Substitutions in an antibody Fv against Escherichia coli AriR

The target was the regulatory protein AriR from Escherichia coli: MLEDTTIHNAITDKALSSYFRSSGNLLEEESAVLGQAVTNLMLSGDNVNNKNIILSLIHSLETTNDILKADVIRKTLEIVLRYTADDM

The starting Fv, numbered sequentially along each chain, was: VH: EVQLVQSGAEVKKPGSSVKVSCKASGGTSGRILLSWVRQAPGQGLEWMGVIITRYGIIDYAQKFQGRVTITADESTSTAYMELSSLRSEDTAVYYCAREGGPDQQGALIYWGQGTLVTVSS VL: NFMLTQPHSVSESPGKTVTISCTRSSGSIGGFDVQWYQQRPGSAPTTVIYRNSNRASGVPDRFSGSIDSSSNSASLTISGLKTEDEADYYCQSDDNTGLHSVFGGGTKLTVL

Folding the sequences together gives this model.
Amino acid sequence: MLEDTTIHNAITDKALSSYFRSSGNLLEEESAVLGQAVTNLMLSGDNVNNKNIILSLIHSLETTNDILKADVIRKTLEIVLRYTADDM
Amino acid sequence: EVQLVQSGAEVKKPGSSVKVSCKASGGTSGRILLSWVRQAPGQGLEWMGVIITRYGIIDYAQKFQGRVTITADESTSTAYMELSSLRSEDTAVYYCAREGGPDQQGALIYWGQGTLVTVSS
Amino acid sequence: NFMLTQPHSVSESPGKTVTISCTRSSGSIGGFDVQWYQQRPGSAPTTVIYRNSNRASGVPDRFSGSIDSSSNSASLTISGLKTEDEADYYCQSDDNTGLHSVFGGGTKLTVL
Repeated sequence: MLEDTTIHNAITDKALSSYFRSSGNLLEEESAVLGQAVTNLMLSGDNVNNKNIILSLIHSLETTNDILKADVIRKTLEIVLRYTADDM
Repeated sequence: EVQLVQSGAEVKKPGSSVKVSCKASGGTSGRILLSWVRQAPGQGLEWMGVIITRYGIIDYAQKFQGRVTITADESTSTAYMELSSLRSEDTAVYYCAREGGPDQQGALIYWGQGTLVTVSS
Repeated sequence: NFMLTQPHSVSESPGKTVTISCTRSSGSIGGFDVQWYQQRPGSAPTTVIYRNSNRASGVPDRFSGSIDSSSNSASLTISGLKTEDEADYYCQSDDNTGLHSVFGGGTKLTVL
């Protein structure tokens, strides 16, 4: 787990970042998954926006063989989509 | 090499709907961001929406919200754009376009040949 | 939620240099990637520049892209202008989510 402050400051969508920060331990596993996605984007020099986070989570979901890990990734993706695709 | 082949030109009456197809071949499978862009005669490019085809994740331009539906069929590698309640102002060439690989983030590298939709009485 | 503004037309002589601007109405231009497309009459657009300054495959190095934070704009620069460069040019960028795109109004380049 990288420093939470660094991860949260990198995320362009501040509402998304705030939601995970305010969750405390309730979303511990989902926050770790998000943190890894953000770290990977930062290391590759990509924009840390909702699109790239979604694409990173999709890649992780497609490459994992662990059913429990896949469930956490899916839940993390659903949260990010709520902040992205619900633009009605 | 990715190729995008669109359905043929259509002539439509006001108030009807049109559904344009875009078939992908020769490209990488998996995550595909496919955008729809139109161009009225003598006018500029106008972004309509995007789909991540495998997962059905969609965003529409607000101007078209409620009239446009973008879908995809992974089994045939084909995406669709349907525009309803057609008006003469919807006369345009409709393009599908796809992003390149990860290092070309945001760039529409592959373009279909375009589909002319003419809306007239 | 934002607009990209381009000059309607620009013209210049063969061998000279032309610059096409693209001004973002809200949000800092440096926080968003800018793409440039070339469109010849009767053809689909082709990518010239992606992510502000990277040339697409096969694009000559006389095409370059840049960002200017003080004017909140991007620029496409074409040096050593050739008659085949005569085309319409569009900039494009995204909103905060990265999914929602906007095109500039387009610039007709004439080479006289």

All structures and outcomes below were computed, and none was confirmed by experiment.

1. VL D94H was computed to be strongly unfavorable. VL D94, in CDR-L3, had no steady contact with AriR, and the mutant could not be placed reliably on the target, so the contacts offered no explanation. The starting Fv remained the working design.

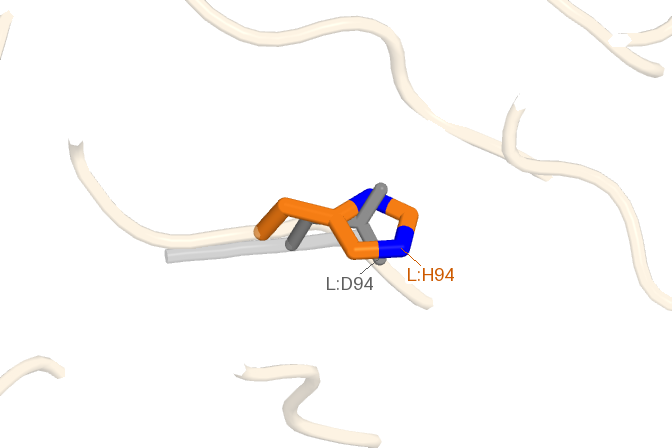
VL D94H, with the old side chain gray and the new one orange; target residues, blue in the close-ups, are too distant to appear here. In every panel, a dashed line is a polar contact in that particular model; the text goes by what most predictions agree on, which may be fewer bonds.

2. VH Q105Y reduced predicted binding and was dropped. The CDR-H3 glutamine had hydrogen-bonded to AriR N52, whereas tyrosine lay against AriR D46 and bonded to it. The pose shifted and VH Y55 lost its hydrogen bond to AriR E62, suggesting that fitting the ring came at a cost elsewhere.

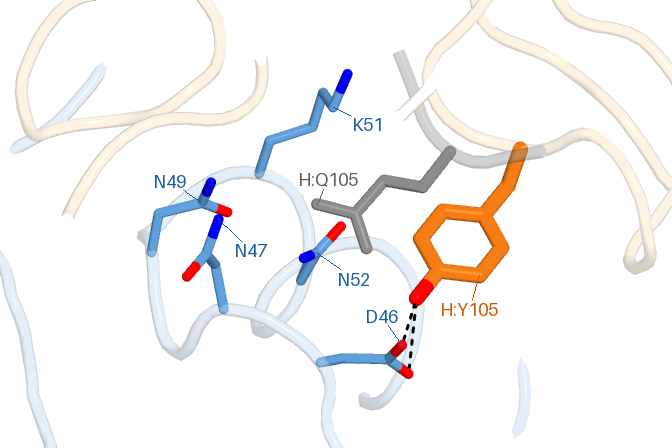
VH Q105Y with AriR D46, N47, N49, K51 and N52.

3. VH Q105S slightly improved predicted binding and entered the working design. Serine hydrogen-bonded to AriR K51 in place of N52, while VH R31 came away from AriR I58. A small hydroxyl apparently suited this polar patch in the current pose.

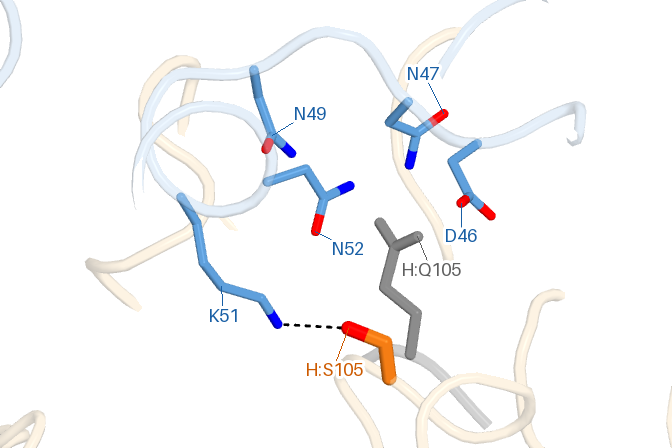
VH Q105S with AriR D46, N47, N49, K51 and N52.

4. VL G31Q left predicted binding essentially unchanged and was not kept. The CDR-L1 glycine had no steady partner, and glutamine only grazed AriR N47. VH R31 gained packing against AriR I58 and E62 and a salt bridge to the latter, without net benefit.

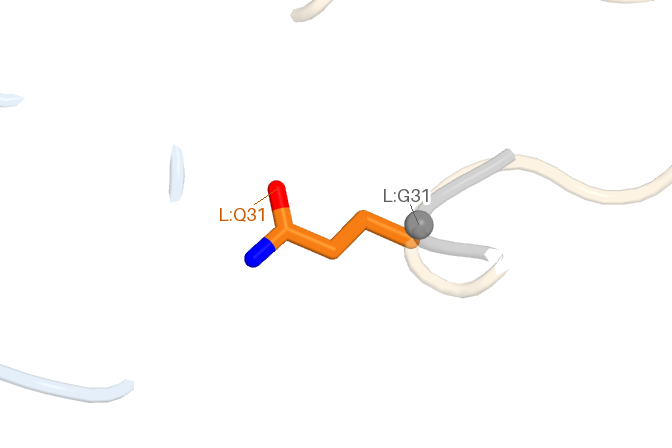
VL G31Q, with no target residue near enough to draw.

5. VL G98K was computed to be unfavorable, so glycine stayed. It had only brushed AriR N49 and K51 from CDR-L3. Lysine hydrogen-bonded to N49 and N50 and packed against both, as well as K51, I54 and T84. However, VH L33 and VH S105 lost their contacts with AriR K51, and VL T97 lost its backbone bond to AriR N50. The new interactions probably did not repay those they displaced.

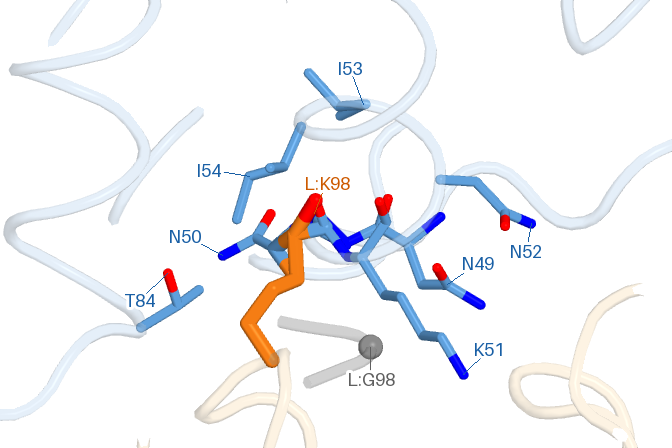
VL G98K near AriR N49, N50, K51, I54 and T84, with the old binder overlaid on the new pose.

6. VH L33N sharply reduced predicted binding and was discarded. The CDR-H1 leucine had rested against AriR K51 and L55, and the mutant gave no dependable pose. A polar amide was probably a poor partner for the hydrophobic side chain of L55.

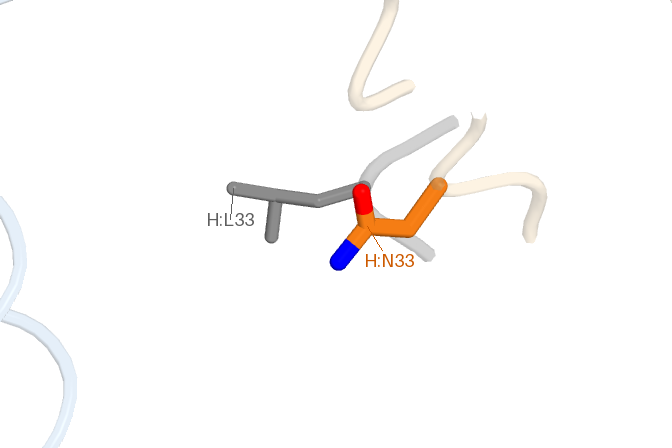
VH L33N, with the old binder overlaid on the new pose and no target residue in drawing range.

7. VH R31H was computed to be slightly favorable and was carried forward. In the working design, this CDR-H1 arginine made only glancing contact with AriR L55. Histidine packed against that leucine, perhaps because a compact ring settled there more easily than a long, charged chain.

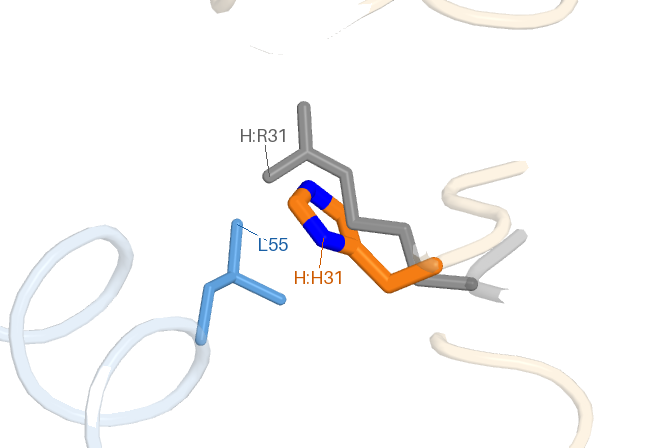
VH R31H with AriR L55.

8. VH G106N/VL G98Y improved predicted binding, and both substitutions joined the working design. Neither glycine had made more than marginal contact. VH N106 now hydrogen-bonded to AriR K51 and N52, while VL Y98 lay across AriR L81, T84 and A85 and formed a backbone hydrogen bond with T84. The pose shifted, bringing VH I52 onto AriR I58 and taking VH L33 and S105 off K51. An amide for polar partners and a ring for a more hydrophobic surface both made chemical sense, but this mutant could not separate their effects.

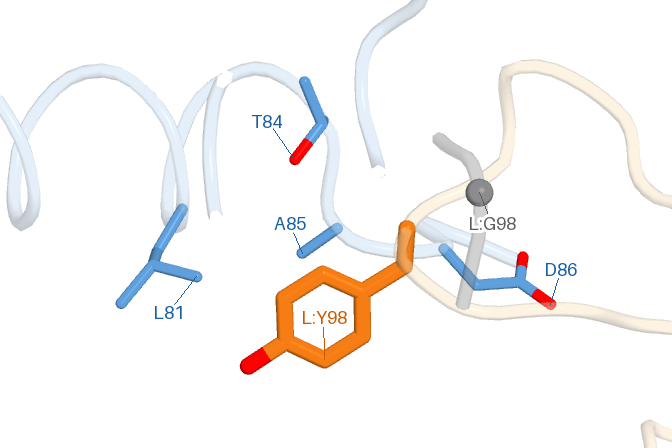
VL G98Y near AriR L81, T84, A85 and D86, with the old binder overlaid on the new pose.

9. VH S105Q was computed to be neutral, and serine stayed for now. Serine had no steady contact in the shifted pose, while glutamine hydrogen-bonded to AriR N52 and packed against L55. The small earlier advantage of serine therefore seemed to depend on its surroundings.

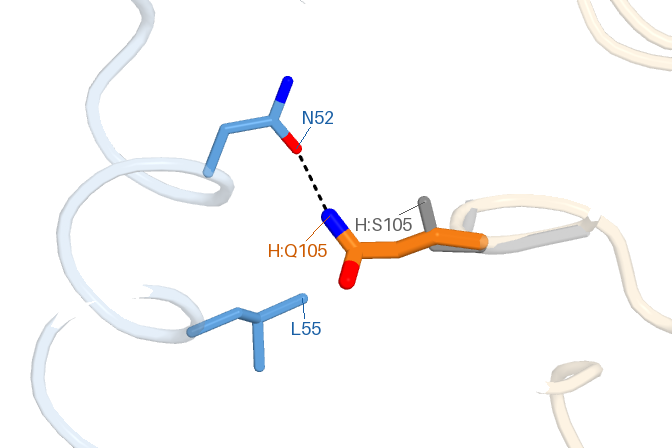
VH S105Q with AriR N52 and L55.

10. With VH G30R/VH N106G/VL Y98L, predicted binding was greatly reduced, and none of the three was kept. VH R30 traded the glycine's faint contact with AriR E62 for a hydrogen bond to H59. VH G106 gave up the bonds to AriR K51 and N52. VL L98 retained AriR L81 and the backbone bond to T84, but no longer packed against T84 or A85. VH H31 also lost its bonds to AriR E62. Any of these losses could have contributed.

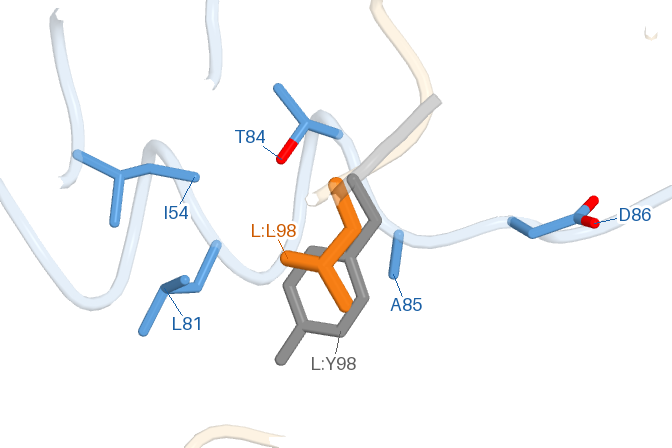
VL Y98L with AriR I54, L81, T84, A85 and D86.

11. VH N106W/VL F32Y was computed to be highly unfavorable and was set aside. Tryptophan still hydrogen-bonded to AriR N52, bonded to the backbone of K51, and packed against K51 and L55. Either ring at VL 32 rested on AriR N49. The pose moved, though, and VH H31 lost its packing on AriR I58 and its bonds to E62. The bulky indole was the likelier cause, but the pair did not isolate it.

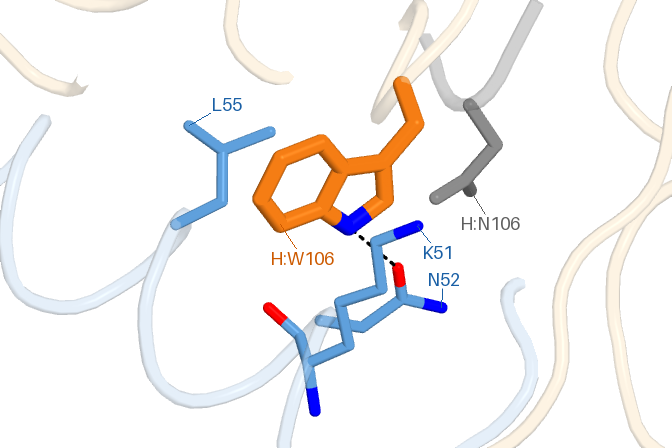
VH N106W with AriR K51, N52 and L55.

12. VH H31R probably reduced predicted binding, so histidine was retained. Both residues packed against AriR I58 and E62 and bonded to E62 through their backbone. Arginine added contacts with AriR L55 but lacked histidine's side-chain bond to E62. The salt bridge from VH E99 to AriR K51 also disappeared, which may have outweighed the gains.

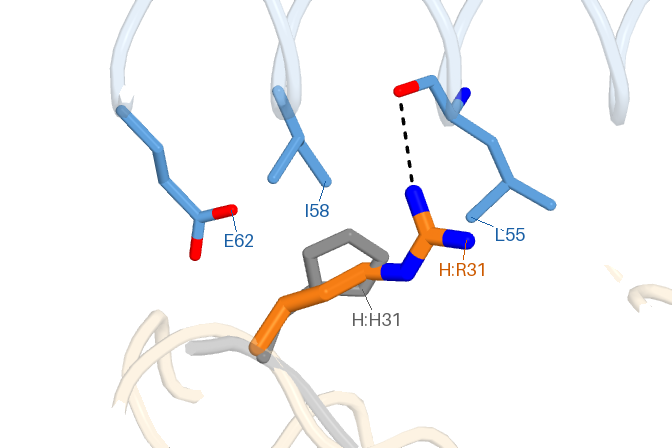
VH H31R with AriR L55, I58 and E62.

13. VL N96D was computed to be probably unfavorable and was not adopted. Aspartate preserved the packing and hydrogen bonding of this CDR-L3 position with AriR N50, but lost the bond to T12. A carboxylate cannot donate a hydrogen bond as the amide can, and its charge may have been unwelcome near AriR D13.

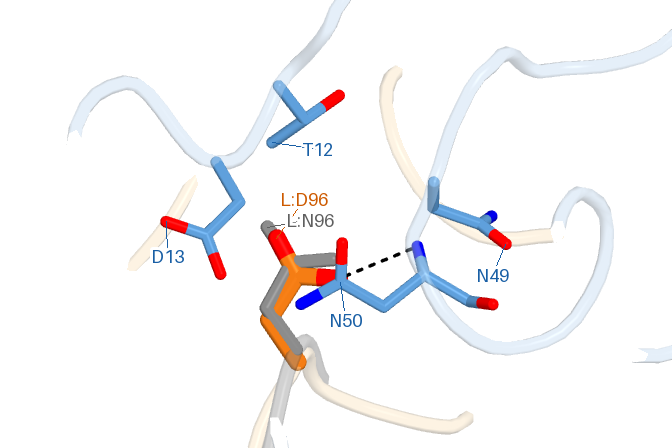
VL N96D with AriR T12, D13, N49 and N50.

14. VH L33P/VH S105Q/VL D94H improved predicted binding and became the working design. Proline kept leucine's nonpolar contact with AriR L55, and glutamine reached L55 where serine had no steady partner. VL H94 packed against AriR K51, replacing the salt bridge that aspartate had by then formed. VL G30 gained a backbone bond to AriR N47 and VL L99 reached I54, although VH H31 lost its bonds to E62. No single substitution could take the credit. Since VL D94H alone had been strongly unfavorable in mutant 1, its computed effect appeared to depend on the rest of the design.

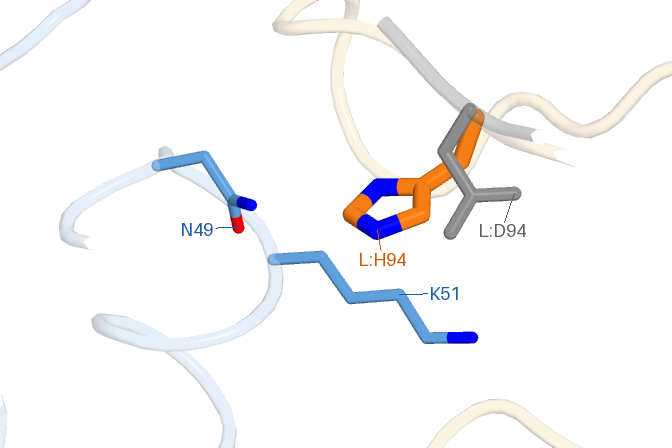
VL D94H with AriR N49 and K51.

15. VH Y55W greatly reduced predicted binding and was rejected. The CDR-H2 tyrosine had lain along AriR I58, L61 and E62 and hydrogen-bonded to E62. Tryptophan yielded no trustworthy pose, plausibly because it is larger and lacks the hydroxyl that suited this partly hydrophobic, partly acidic helix face.

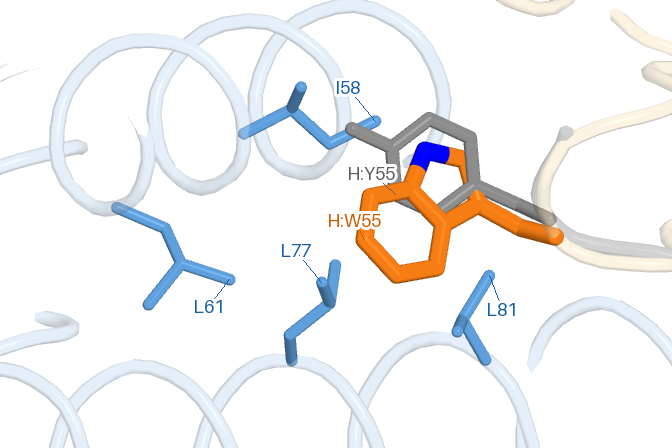
VH Y55W near AriR I58, L61, L77 and L81, with the old binder overlaid on the new pose.

16. VH N106W, this time alone, was computed to be strongly unfavorable, and asparagine stayed. It had packed against AriR K51 and hydrogen-bonded to K51 and N52, whereas the placement of the mutant was uncertain. Together with mutant 11, this suggested that the site had little room for so large a ring.

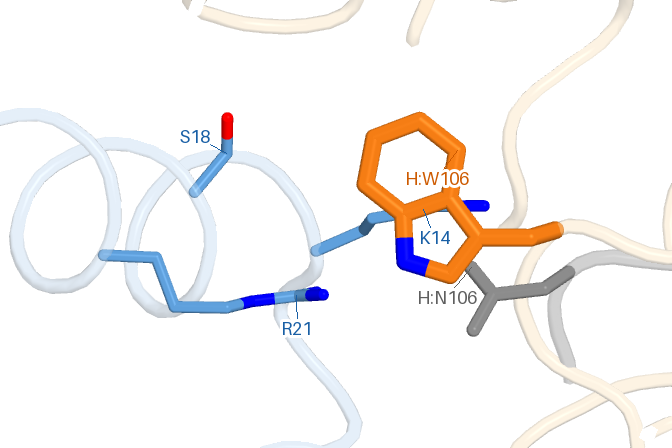
VH N106W near AriR K14, S18 and R21, with the old binder overlaid on the new pose.

17. VL Y98T reduced predicted binding and was not carried forward. Threonine only skimmed AriR T84, giving up tyrosine's spread over L81, T84 and A85 and its backbone bond. Nearby, VL N96 lost hydrogen bonds to AriR T12 and N50. This single substitution supported a real contribution from tyrosine, whose ring could presumably span a surface that a short, branched side chain could not.

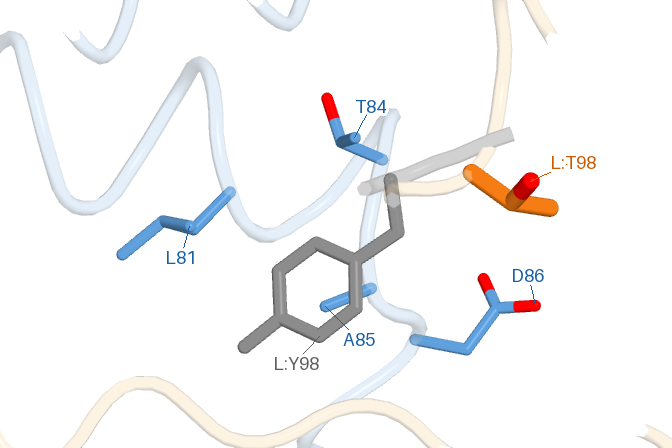
VL Y98T with AriR L81, T84, A85 and D86.

18. VH N106H/VL Y98R was computed to be very unfavorable, leaving the working design as it was. The mutant removed both the amide that bonded to AriR K51 and N52 and the ring that covered L81, T84 and A85. No reliable pose emerged, so the new contacts and the share of each substitution remained unknown.

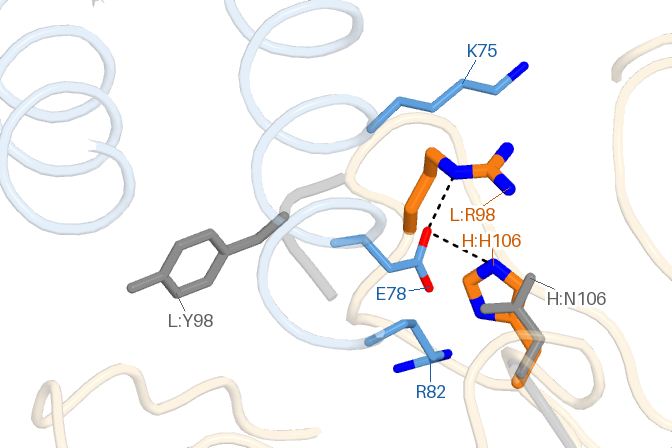
VH N106H/VL Y98R near AriR K75, E78 and R82, with the old binder overlaid on the new pose.

The best design overall was mutant 14, with a confidently modelled interface and predicted binding greatly improved over the start. It carried VH R31H/L33P/G106N and VL D94H/G98Y, with VH 105 back at glutamine.

Its sequence was: VH: EVQLVQSGAEVKKPGSSVKVSCKASGGTSGHIPLSWVRQAPGQGLEWMGVIITRYGIIDYAQKFQGRVTITADESTSTAYMELSSLRSEDTAVYYCAREGGPDQQNALIYWGQGTLVTVSS VL: NFMLTQPHSVSESPGKTVTISCTRSSGSIGGFDVQWYQQRPGSAPTTVIYRNSNRASGVPDRFSGSIDSSSNSASLTISGLKTEDEADYYCQSHDNTYLHSVFGGGTKLTVL

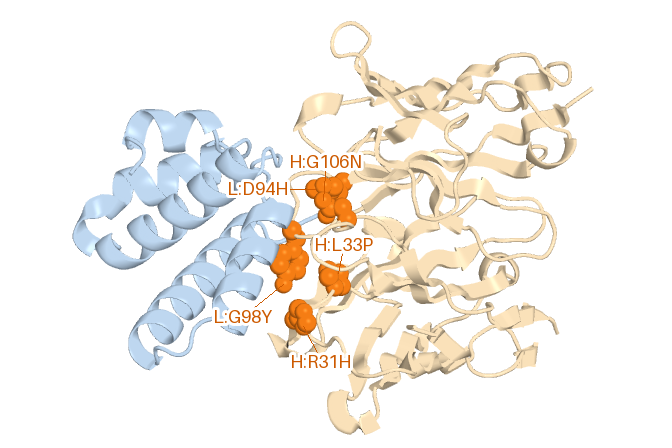
The final complex, with AriR pale blue, the Fv pale orange, and side chains that differ from the start as orange spheres.

The predictions favored a binder that covered the hydrophobic helix surfaces of AriR and gave their polar neighbors fitting partners. AriR L55 was met by a nonpolar residue at VH 33, either leucine or proline. The I58, L61 and E62 face took tyrosine at VH 55, supported by VH I52, a salt bridge from VH R54 and, by a small margin, histidine at VH 31. The L81, T84 and A85 patch was best served by tyrosine at VL 98.

On the polar side, the favored arrangement placed a compact amide at VH 106 against AriR K51 and N52, with VH E99 pairing with the lysine's charge. A neutral amide was probably preferable at VL 96, beside AriR T12, D13 and N50. VH 105 accepted serine or glutamine, while histidine at VL 94 was favored only in combination with other changes.

The predictions argued against tryptophan at VH 55 or VH 106, tyrosine at VH 105, asparagine at VH 33, and lysine or threonine at VL 98. Extra contacts at a substituted position were a poor guide on their own, especially when established interactions with AriR K51 or E62 were lost in exchange.